Designing an antibody against the CBM21 domain of Rhizopus oryzae glucoamylase 1

The target, the CBM21 domain: ASIPSSASVQLDSYNYDGSTFSGKIYVKNIAYSKKVTVIYADGSDNWNNNGNTIAASYSAPISGSNYEYWTFSASINGIKEFYIKYEVSGKTYYDNNNSANYQVS

The starting antibody Fv: VH: QVQLVQSGAEVKKPGASVKVSCKASGYTFTELAIHWVRQAPGQGLEWVGWIRPSDGKTFYAQKFRGRVTMTRDTSISTAYMELSRLRSDDTAVYYCARNGLMKLLNYFDYWGRGTLVTVSS VL: QAVLTQPPSVSGAPGQRVTISCTGSSSNIDGHFDVHWYQQLPGTAPKLLIYGDNIRSSGVPDRFSGSKSGTSASLAITGLQAEDEADYYCQSFDKSLKARVFGGGTQLTVL

Folding the sequences together gives this model.
């Protein structure tokens, strides 16, 4: 994806090779202290497995924009879908792919 | 419109069992979990567990394991909760509630009216 | 004792602002799990008010708002009205218990 025009958080890209799930996230630089989390379901219980989280980490600013790259990487057997949560300044923002979540093939 | 219609009030003696039903309409029953939540008189809400209607998988809160059984009949879009070896402190209104559409957010978007279960000798 | 702590009661006059707090821990609210809010009018089933920390359910007026920071969440009601008199519950997921957990409830009185 390209840099968002208005969204506070948005997935850029992800990769899953059957064991390693990784990706890059556009995060709007609203304040210094940020918490960015990937929430996912695995293939054995794709929406009732409610403890599945991956913390994303700050990677780099994006020159000429109000956005930063944040990245995540985790060893996950059987991820099926996910969304992104961004907590900053007492507010929560989501990228849930227009309420459909991101489906991992 | 989404509806969850529950069975009527029950009066039971200690040691008995009760089975409460929850008939869903207005959506595809197999797509979303049904949760059970109870509320004793004058008390707060307490989560009992969930059932996934597509395959019947269940998960129960630790307090109820060994006494609760949740089932469903997909042909009539109905979920059931059975609680056995009843005691007086099981007296409560038992609600069924549907998992919200953003499945990984763990919330309940529609609730039944509740079924009062009274356990007294 | 409830896993999530709410004040037992709050009160306000019509037109005022009230807030209801919900305090948890790193195994729930601060552990990346969202906070949801339910309104329960006397004699009725709970009704979803706020989900995903700050998203209003359909039909809920914008004078209701939610926020979250650290282990704590807050429901704010502005322009308080008589019909807001109800019990309010927060709810989240707890990773250690693998369970949906509720606050103890807050009785709102409109004076």
């Amino acid at each position: 994806a390209s840099i968002p025009s208005s969204a506070s958080v948005q997935l850029d890209s992800y990769n899953y090779d059957g064991s390693t799930f990784s990706g890059k996230i556009y995060v709007k630089n609203i304040a210094y202290s940020k918490k960015v989390t990937v929430i996912y379901a695995d293939g054995s219980d794709n929406w009732n497995n409610n403890g599945n989280t991956i913390a994303a980490s700050y990677s780099a600013p994006i020159s000429g924009s109000n956005y930063e790259y944040w990245t995540f990487s985790a060893s996950i057997n059987g991820i099926k879908e996910f969304y992104i949560k961004y907590e900053v300044s007492g507010k929560t923002y989501y990228d849930n792919n227009n309420s459909a979540n991101y489906q991992v093939s | 419109q989404v509806q969850l219609v529950q069975s009527g009030a029950e009066v039971k003696k200690p040691g008995a069992s009760v089975k409460v039903s929850c008939k869903a309409s207005g959506y595809t029953f197999t797509e979303l979990a049904i949760h059970w939540v109870r509320q004793a008189p004058g008390q707060g809400l307490e989560w009992v567990g969930w059932i996934r209607p597509s395959d019947g998988k269940t998960f129960y809160a630790q307090k109820f394991r060994g006494r609760v059984t949740m089932t469903r009949d997909t042909s009539i879009s109905t979920a059931y909760m059975e609680l056995s070896r009843l005691r007086s402190d099981d007296t409560a209104v038992y609600y069924c509630a549907r998992n919200g559409l953003m499945k990984l957010l763990n919330y309940f978007d529609y609730w039944g009216r509740g079924t009062l279960v009274t356990v007294s000798s | 004792q409830a896993v999530l702590t709410q004040p037992p009661s709050v009160s306000g006059a019509p037109g005022q602002r009230v807030t209801i707090s919900c305090t948890g821990s790193s195994s729930n609210i601060d552990g990346h799990f969202d906070v949801h809010w339910y309104q329960q009018l006397p004699g009725t089933a709970p009704k979803l008010l706020i989900y995903g920390d700050n998203i209003r359910s359909s039909g809920v007026p914008d004078r209701f708002s939610g926020s979250k920071s650290g282990t704590s969440a807050s429901l704010a009601i502005t322009g308080l009205q008589a019909e807001d008199e109800a019990d309010y519950y927060c709810q989240s997921f707890d990773k250690s218990l693998k369970a949906r957990v509720f606050g103890g409830g807050t009785q709102l009185t409109v004076l």

The target's site includes an asparagine-rich loop around Trp47 and strands bearing Tyr83, Lys85, Thr92 and Tyr94. Antibody residues are marked heavy or light, and all others are the target's. Numbering is sequential along each chain. All structures and effects come from computation, not experiment. Each round mutates the parent, the best design so far.

Problem 1. Heavy Leu32 in CDR-H1 has no lasting target contact. What does heavy L32M do?

Solution. Predicted affinity is about the same, so the parent stays. Methionine reaches Trp47, but heavy Leu104 loses that ring, suggesting an even trade.

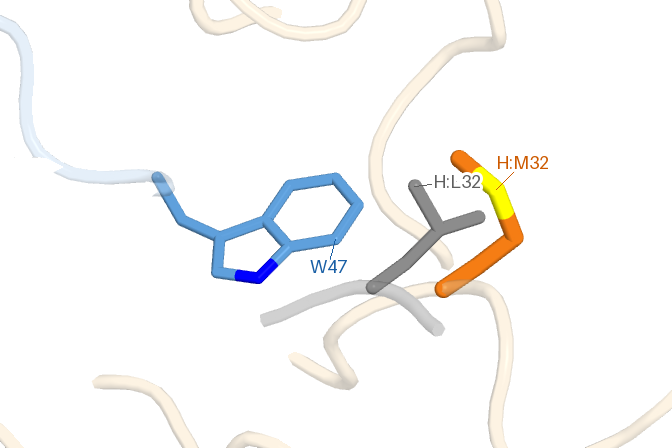
Heavy L32M beside Trp47, with the old side chain gray, the new one orange and target residues blue. The close-ups each come from a single predicted structure, whose polar contacts are dashed; some don't hold up in repeat predictions, and the text doesn't count them.

Problem 2. Heavy Met102 in CDR-H3 rests against Asn96. What follows from heavy M102W?

Solution. The mutation is expected to enhance affinity and is kept. Tryptophan retains Asn96, adds Tyr83 and Tyr94, and hydrogen-bonds to Asn101. Its broad ring and NH donor probably suit this aromatic patch with a polar rim.

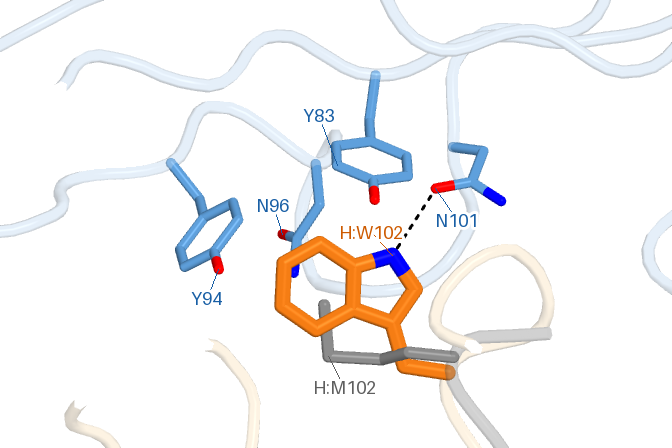
Heavy M102W with Tyr83, Tyr94, Asn96 and Asn101.

Problem 3. Heavy Arg52 grazes Asn46, and heavy Leu105 contacts Tyr83. Light His32 lies against Lys35 and Thr37, hydrogen-bonding to Thr37 and, through its backbone, Lys85. How do heavy R52K, heavy L105M and light H32F fare together?

Solution. They are expected to enhance affinity slightly and are carried forward. The lysine meets Trp47, the methionine spans Tyr83 and Tyr94, and the phenylalanine keeps histidine's packing without its hydrogen bonds. Added aromatic contact may help, but no single mutation can be credited.

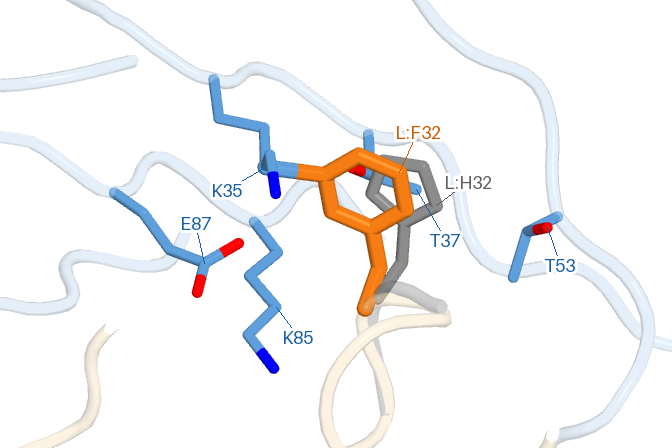
Light H32F with Lys35, Thr37 and Lys85.

Problem 4. Heavy Asn106 in CDR-H3 skims Trp47 and Asn49. Does lengthening it with heavy N106Q matter?

Solution. Little change in affinity is expected, and the parent stands. Glutamine hydrogen-bonds to the Trp47 backbone and contacts Asn49, but light Phe93 loses Asn50 and Gly51, perhaps cancelling the benefit.

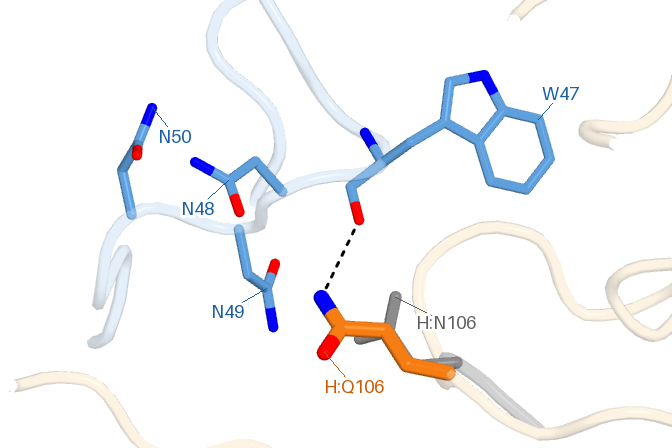
Heavy N106Q with Trp47, Asn48, Asn49 and Asn50.

Problem 5. Heavy Leu101 makes no consistent contact, while light Phe93 in CDR-L3 covers Asn49, Asn50 and Gly51. What comes of heavy L101G with light F93L?

Solution. The pair is expected to enhance affinity, giving a new parent. Glycine only brushes Ser99, and the light-chain leucine retains just Asn49. These sparser contacts do not explain the gain.

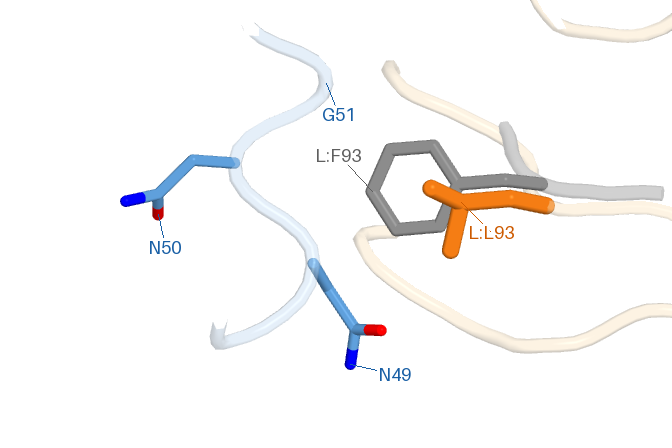
Light F93L with Asn49, Asn50 and Gly51.

Problem 6. Light Phe33 in CDR-L1 sits on Gly51, its backbone hydrogen-bonded to Lys85. What does adding a hydroxyl through light F33Y do?

Solution. It is expected to reduce affinity and is dropped. Tyrosine hydrogen-bonds to the Gly51 backbone. Elsewhere, heavy Lys103 gains contacts, but heavy Leu104 loses Glu81 and heavy Met105 loses Tyr83. The lost packing may outweigh the new bonds.

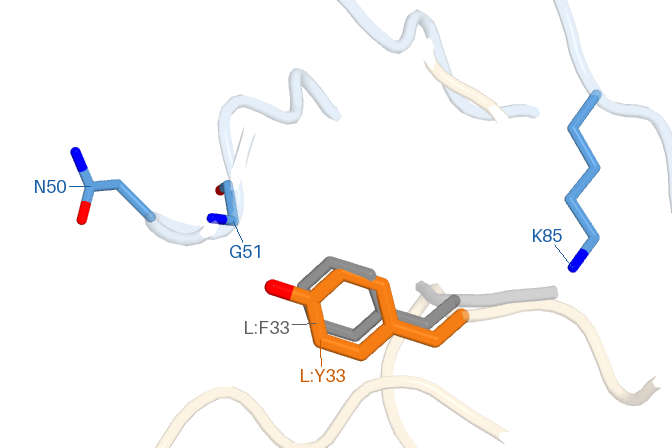
Light F33Y with Asn50, Gly51 and Lys85.

Problem 7. Light Asn54 in CDR-L2 hydrogen-bonds to the Thr92 backbone. How does light N54S compare?

Solution. A large reduction in affinity is predicted, so asparagine stays. Serine makes only glancing contact with Thr92 and is probably too short to supply the bond.

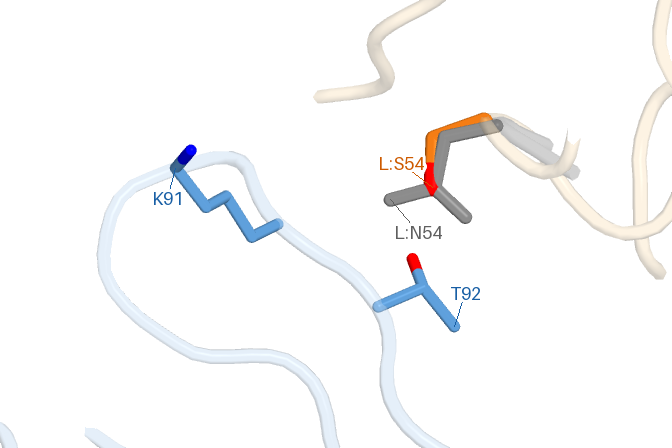
Light N54S with Lys91 and Thr92.

Problem 8. Heavy Trp50 contacts Asn48, and heavy Leu104 lies against Ala41, Glu81 and Tyr83. Light Asp34 hydrogen-bonds to Tyr83 and Tyr94 and forms a salt bridge with Lys85. What happens with heavy W50Y, heavy L104F and light D34A?

Solution. The set is expected to reduce affinity and is discarded. The new tyrosine bonds to the Asn46 backbone and the phenylalanine adds Asn101, but alanine cannot make aspartate's polar links. Light Asp53 also loses its bridge to Lys85. Leaving that charge unpaired is a plausible cause, though this round isolates no mutation.

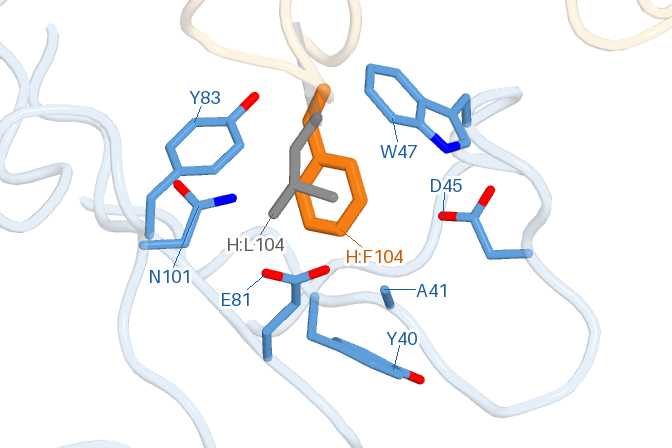
Heavy L104F with Ala41, Glu81, Tyr83 and Asn101.

Problem 9. Heavy Gly101 in CDR-H3 just reaches Ser99. What if heavy G101L restores the leucine?

Solution. Expected affinity hardly moves, and the parent keeps glycine. Leucine likewise only skims Ser99. This suggests that light F93L supplied the gain in round 5.

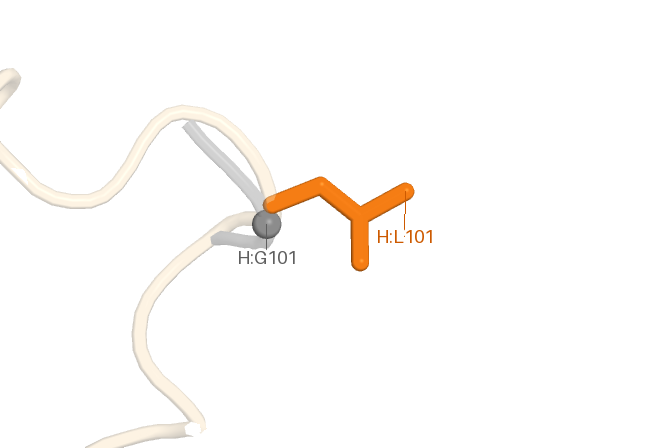
Heavy G101L, with no target residue near enough to draw.

Problem 10. Heavy Trp102 contacts Tyr83, Tyr94 and Asn96 and hydrogen-bonds to Asn101. What is the effect of heavy W102Y?

Solution. It is expected to reduce affinity sharply, so tryptophan remains. Tyrosine keeps Asn96 and bonds to Ser99, but gives up both target tyrosines and Asn101. An aromatic ring alone seems insufficient without those partners.

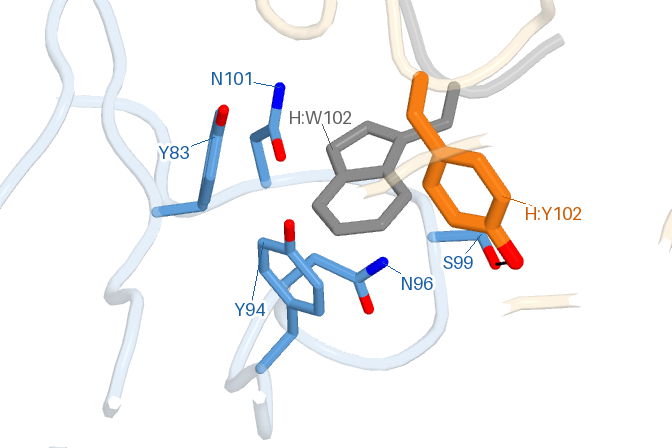
Heavy W102Y with Tyr83, Tyr94, Asn96, Ser99 and Asn101.

Problem 11. Light Ile29 in CDR-L1 has no persistent target contact. Does light I29S make a difference?

Solution. Serine is expected to enhance affinity and joins the parent. It too stays off the target, while light Lys95 gains Gly51, light Phe33 loses it, and light Asp34 loses packing against Tyr94. The loop may settle differently, but the contacts give no clear explanation.

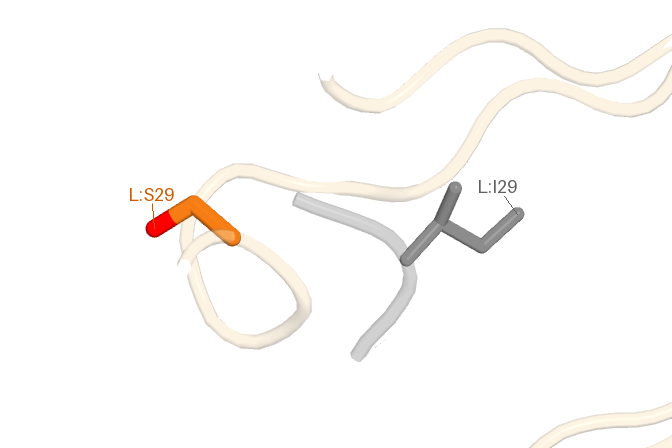
Light I29S, with the old binder laid onto the new pose and no target residue close enough to draw.

Problem 12. Light Gly31 grazes Lys35. Light Asp53 contacts and hydrogen-bonds to Thr92, and pairs with Lys85 close to the like-charged Glu87. How do light G31L and light D53Q fare?

Solution. Reduced affinity is expected, and neither is kept. Leucine finds no stable partner, while glutamine hydrogen-bonds to Thr92 and Tyr94 but forfeits the salt bridge. That bridge may be worth more than relief from Glu87, although replacing a flexible glycine could also be responsible.

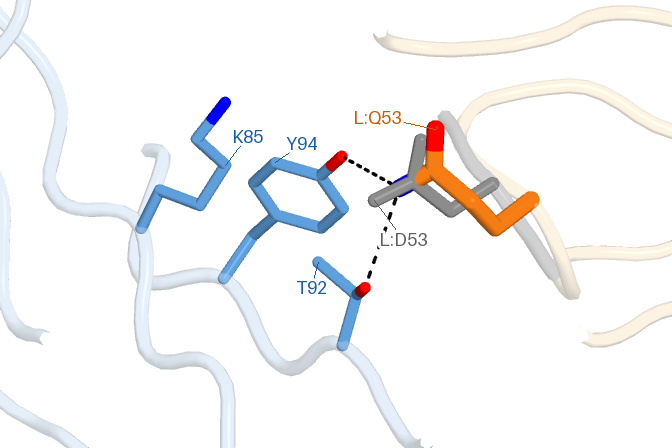
Light D53Q with Lys85, Thr92 and Tyr94.

Problem 13. Heavy Lys57 in CDR-H2 now only brushes Ser44 and Asp45. What results from heavy K57Y?

Solution. The mutation is expected to enhance affinity and is adopted. Tyrosine lies against Asn46, heavy Lys52 hydrogen-bonds to that residue, and heavy Asn106 bonds to the Trp47 backbone. The ring probably helps seat this target loop.

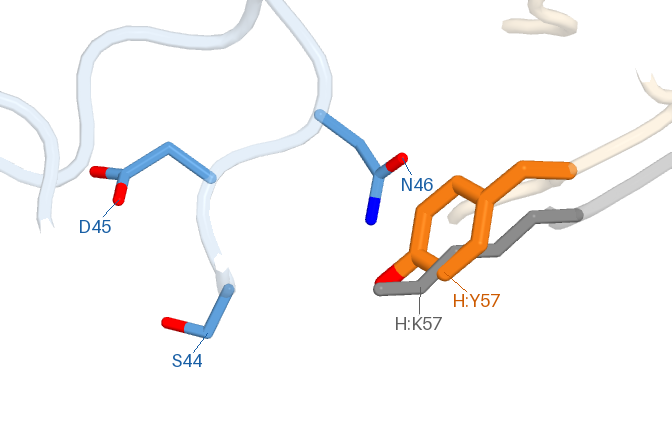
Heavy K57Y with Ser44, Asp45 and Asn46.

Problem 14. Heavy Tyr57 rests on Asn46, while heavy Trp102 engages Tyr83, Tyr94, Asn96 and Asn101. What do heavy Y57K and heavy W102F do together?

Solution. They are expected to reduce affinity, so the parent holds. Lysine scarcely reaches Ser44, and phenylalanine preserves the packing but lacks a donor for Asn101. Undoing round 13 probably contributes, leaving phenylalanine's own cost uncertain.

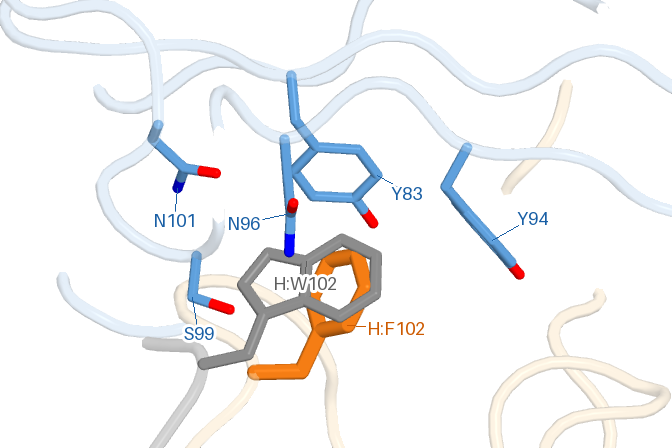
Heavy W102F with Tyr83, Tyr94, Asn96 and Asn101.

The best design comes from round 13: VH: QVQLVQSGAEVKKPGASVKVSCKASGYTFTELAIHWVRQAPGQGLEWVGWIKPSDGYTFYAQKFRGRVTMTRDTSISTAYMELSRLRSDDTAVYYCARNGGWKLMNYFDYWGRGTLVTVSS VL: QAVLTQPPSVSGAPGQRVTISCTGSSSNSDGFFDVHWYQQLPGTAPKLLIYGDNIRSSGVPDRFSGSKSGTSASLAITGLQAEDEADYYCQSLDKSLKARVFGGGTQLTVL

It carries heavy R52K, K57Y, L101G, M102W and L105M, with light I29S, H32F and F93L. Together they are expected to enhance affinity greatly over the start, and the interface is modelled with confidence.

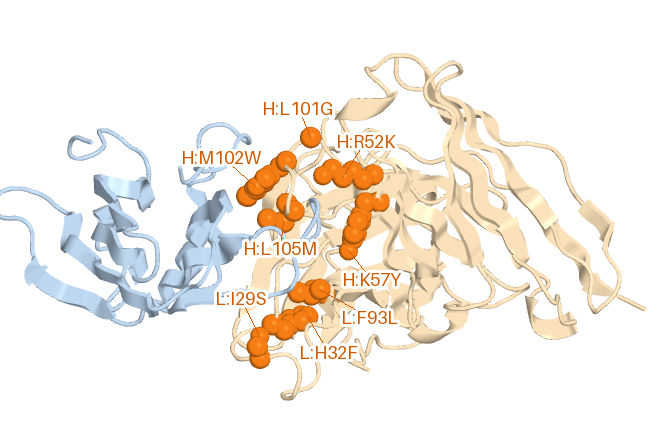
The final complex, with the target pale blue, the binder pale orange and side chains that differ from the start as orange spheres.

The predictions favor tryptophan at heavy 102, covering Tyr83 and Tyr94 while bonding to Asn101, alongside hydrophobic heavy Leu104 and heavy Met105. Around the Trp47 loop they favor tyrosine at heavy 57 and probably leucine at light 93. Serine at light 29 appears to help indirectly.

They also favor keeping light Asn54 for the Thr92 backbone and, less certainly, aspartates at light 34 and 53 for Lys85. They argue against tyrosine at heavy 102 or light 33 and serine at light 54, while the substitutions at heavy 32, 101 and 106 matter little. A new hydrogen bond seems a poor trade here when it costs packing against the target's tyrosines.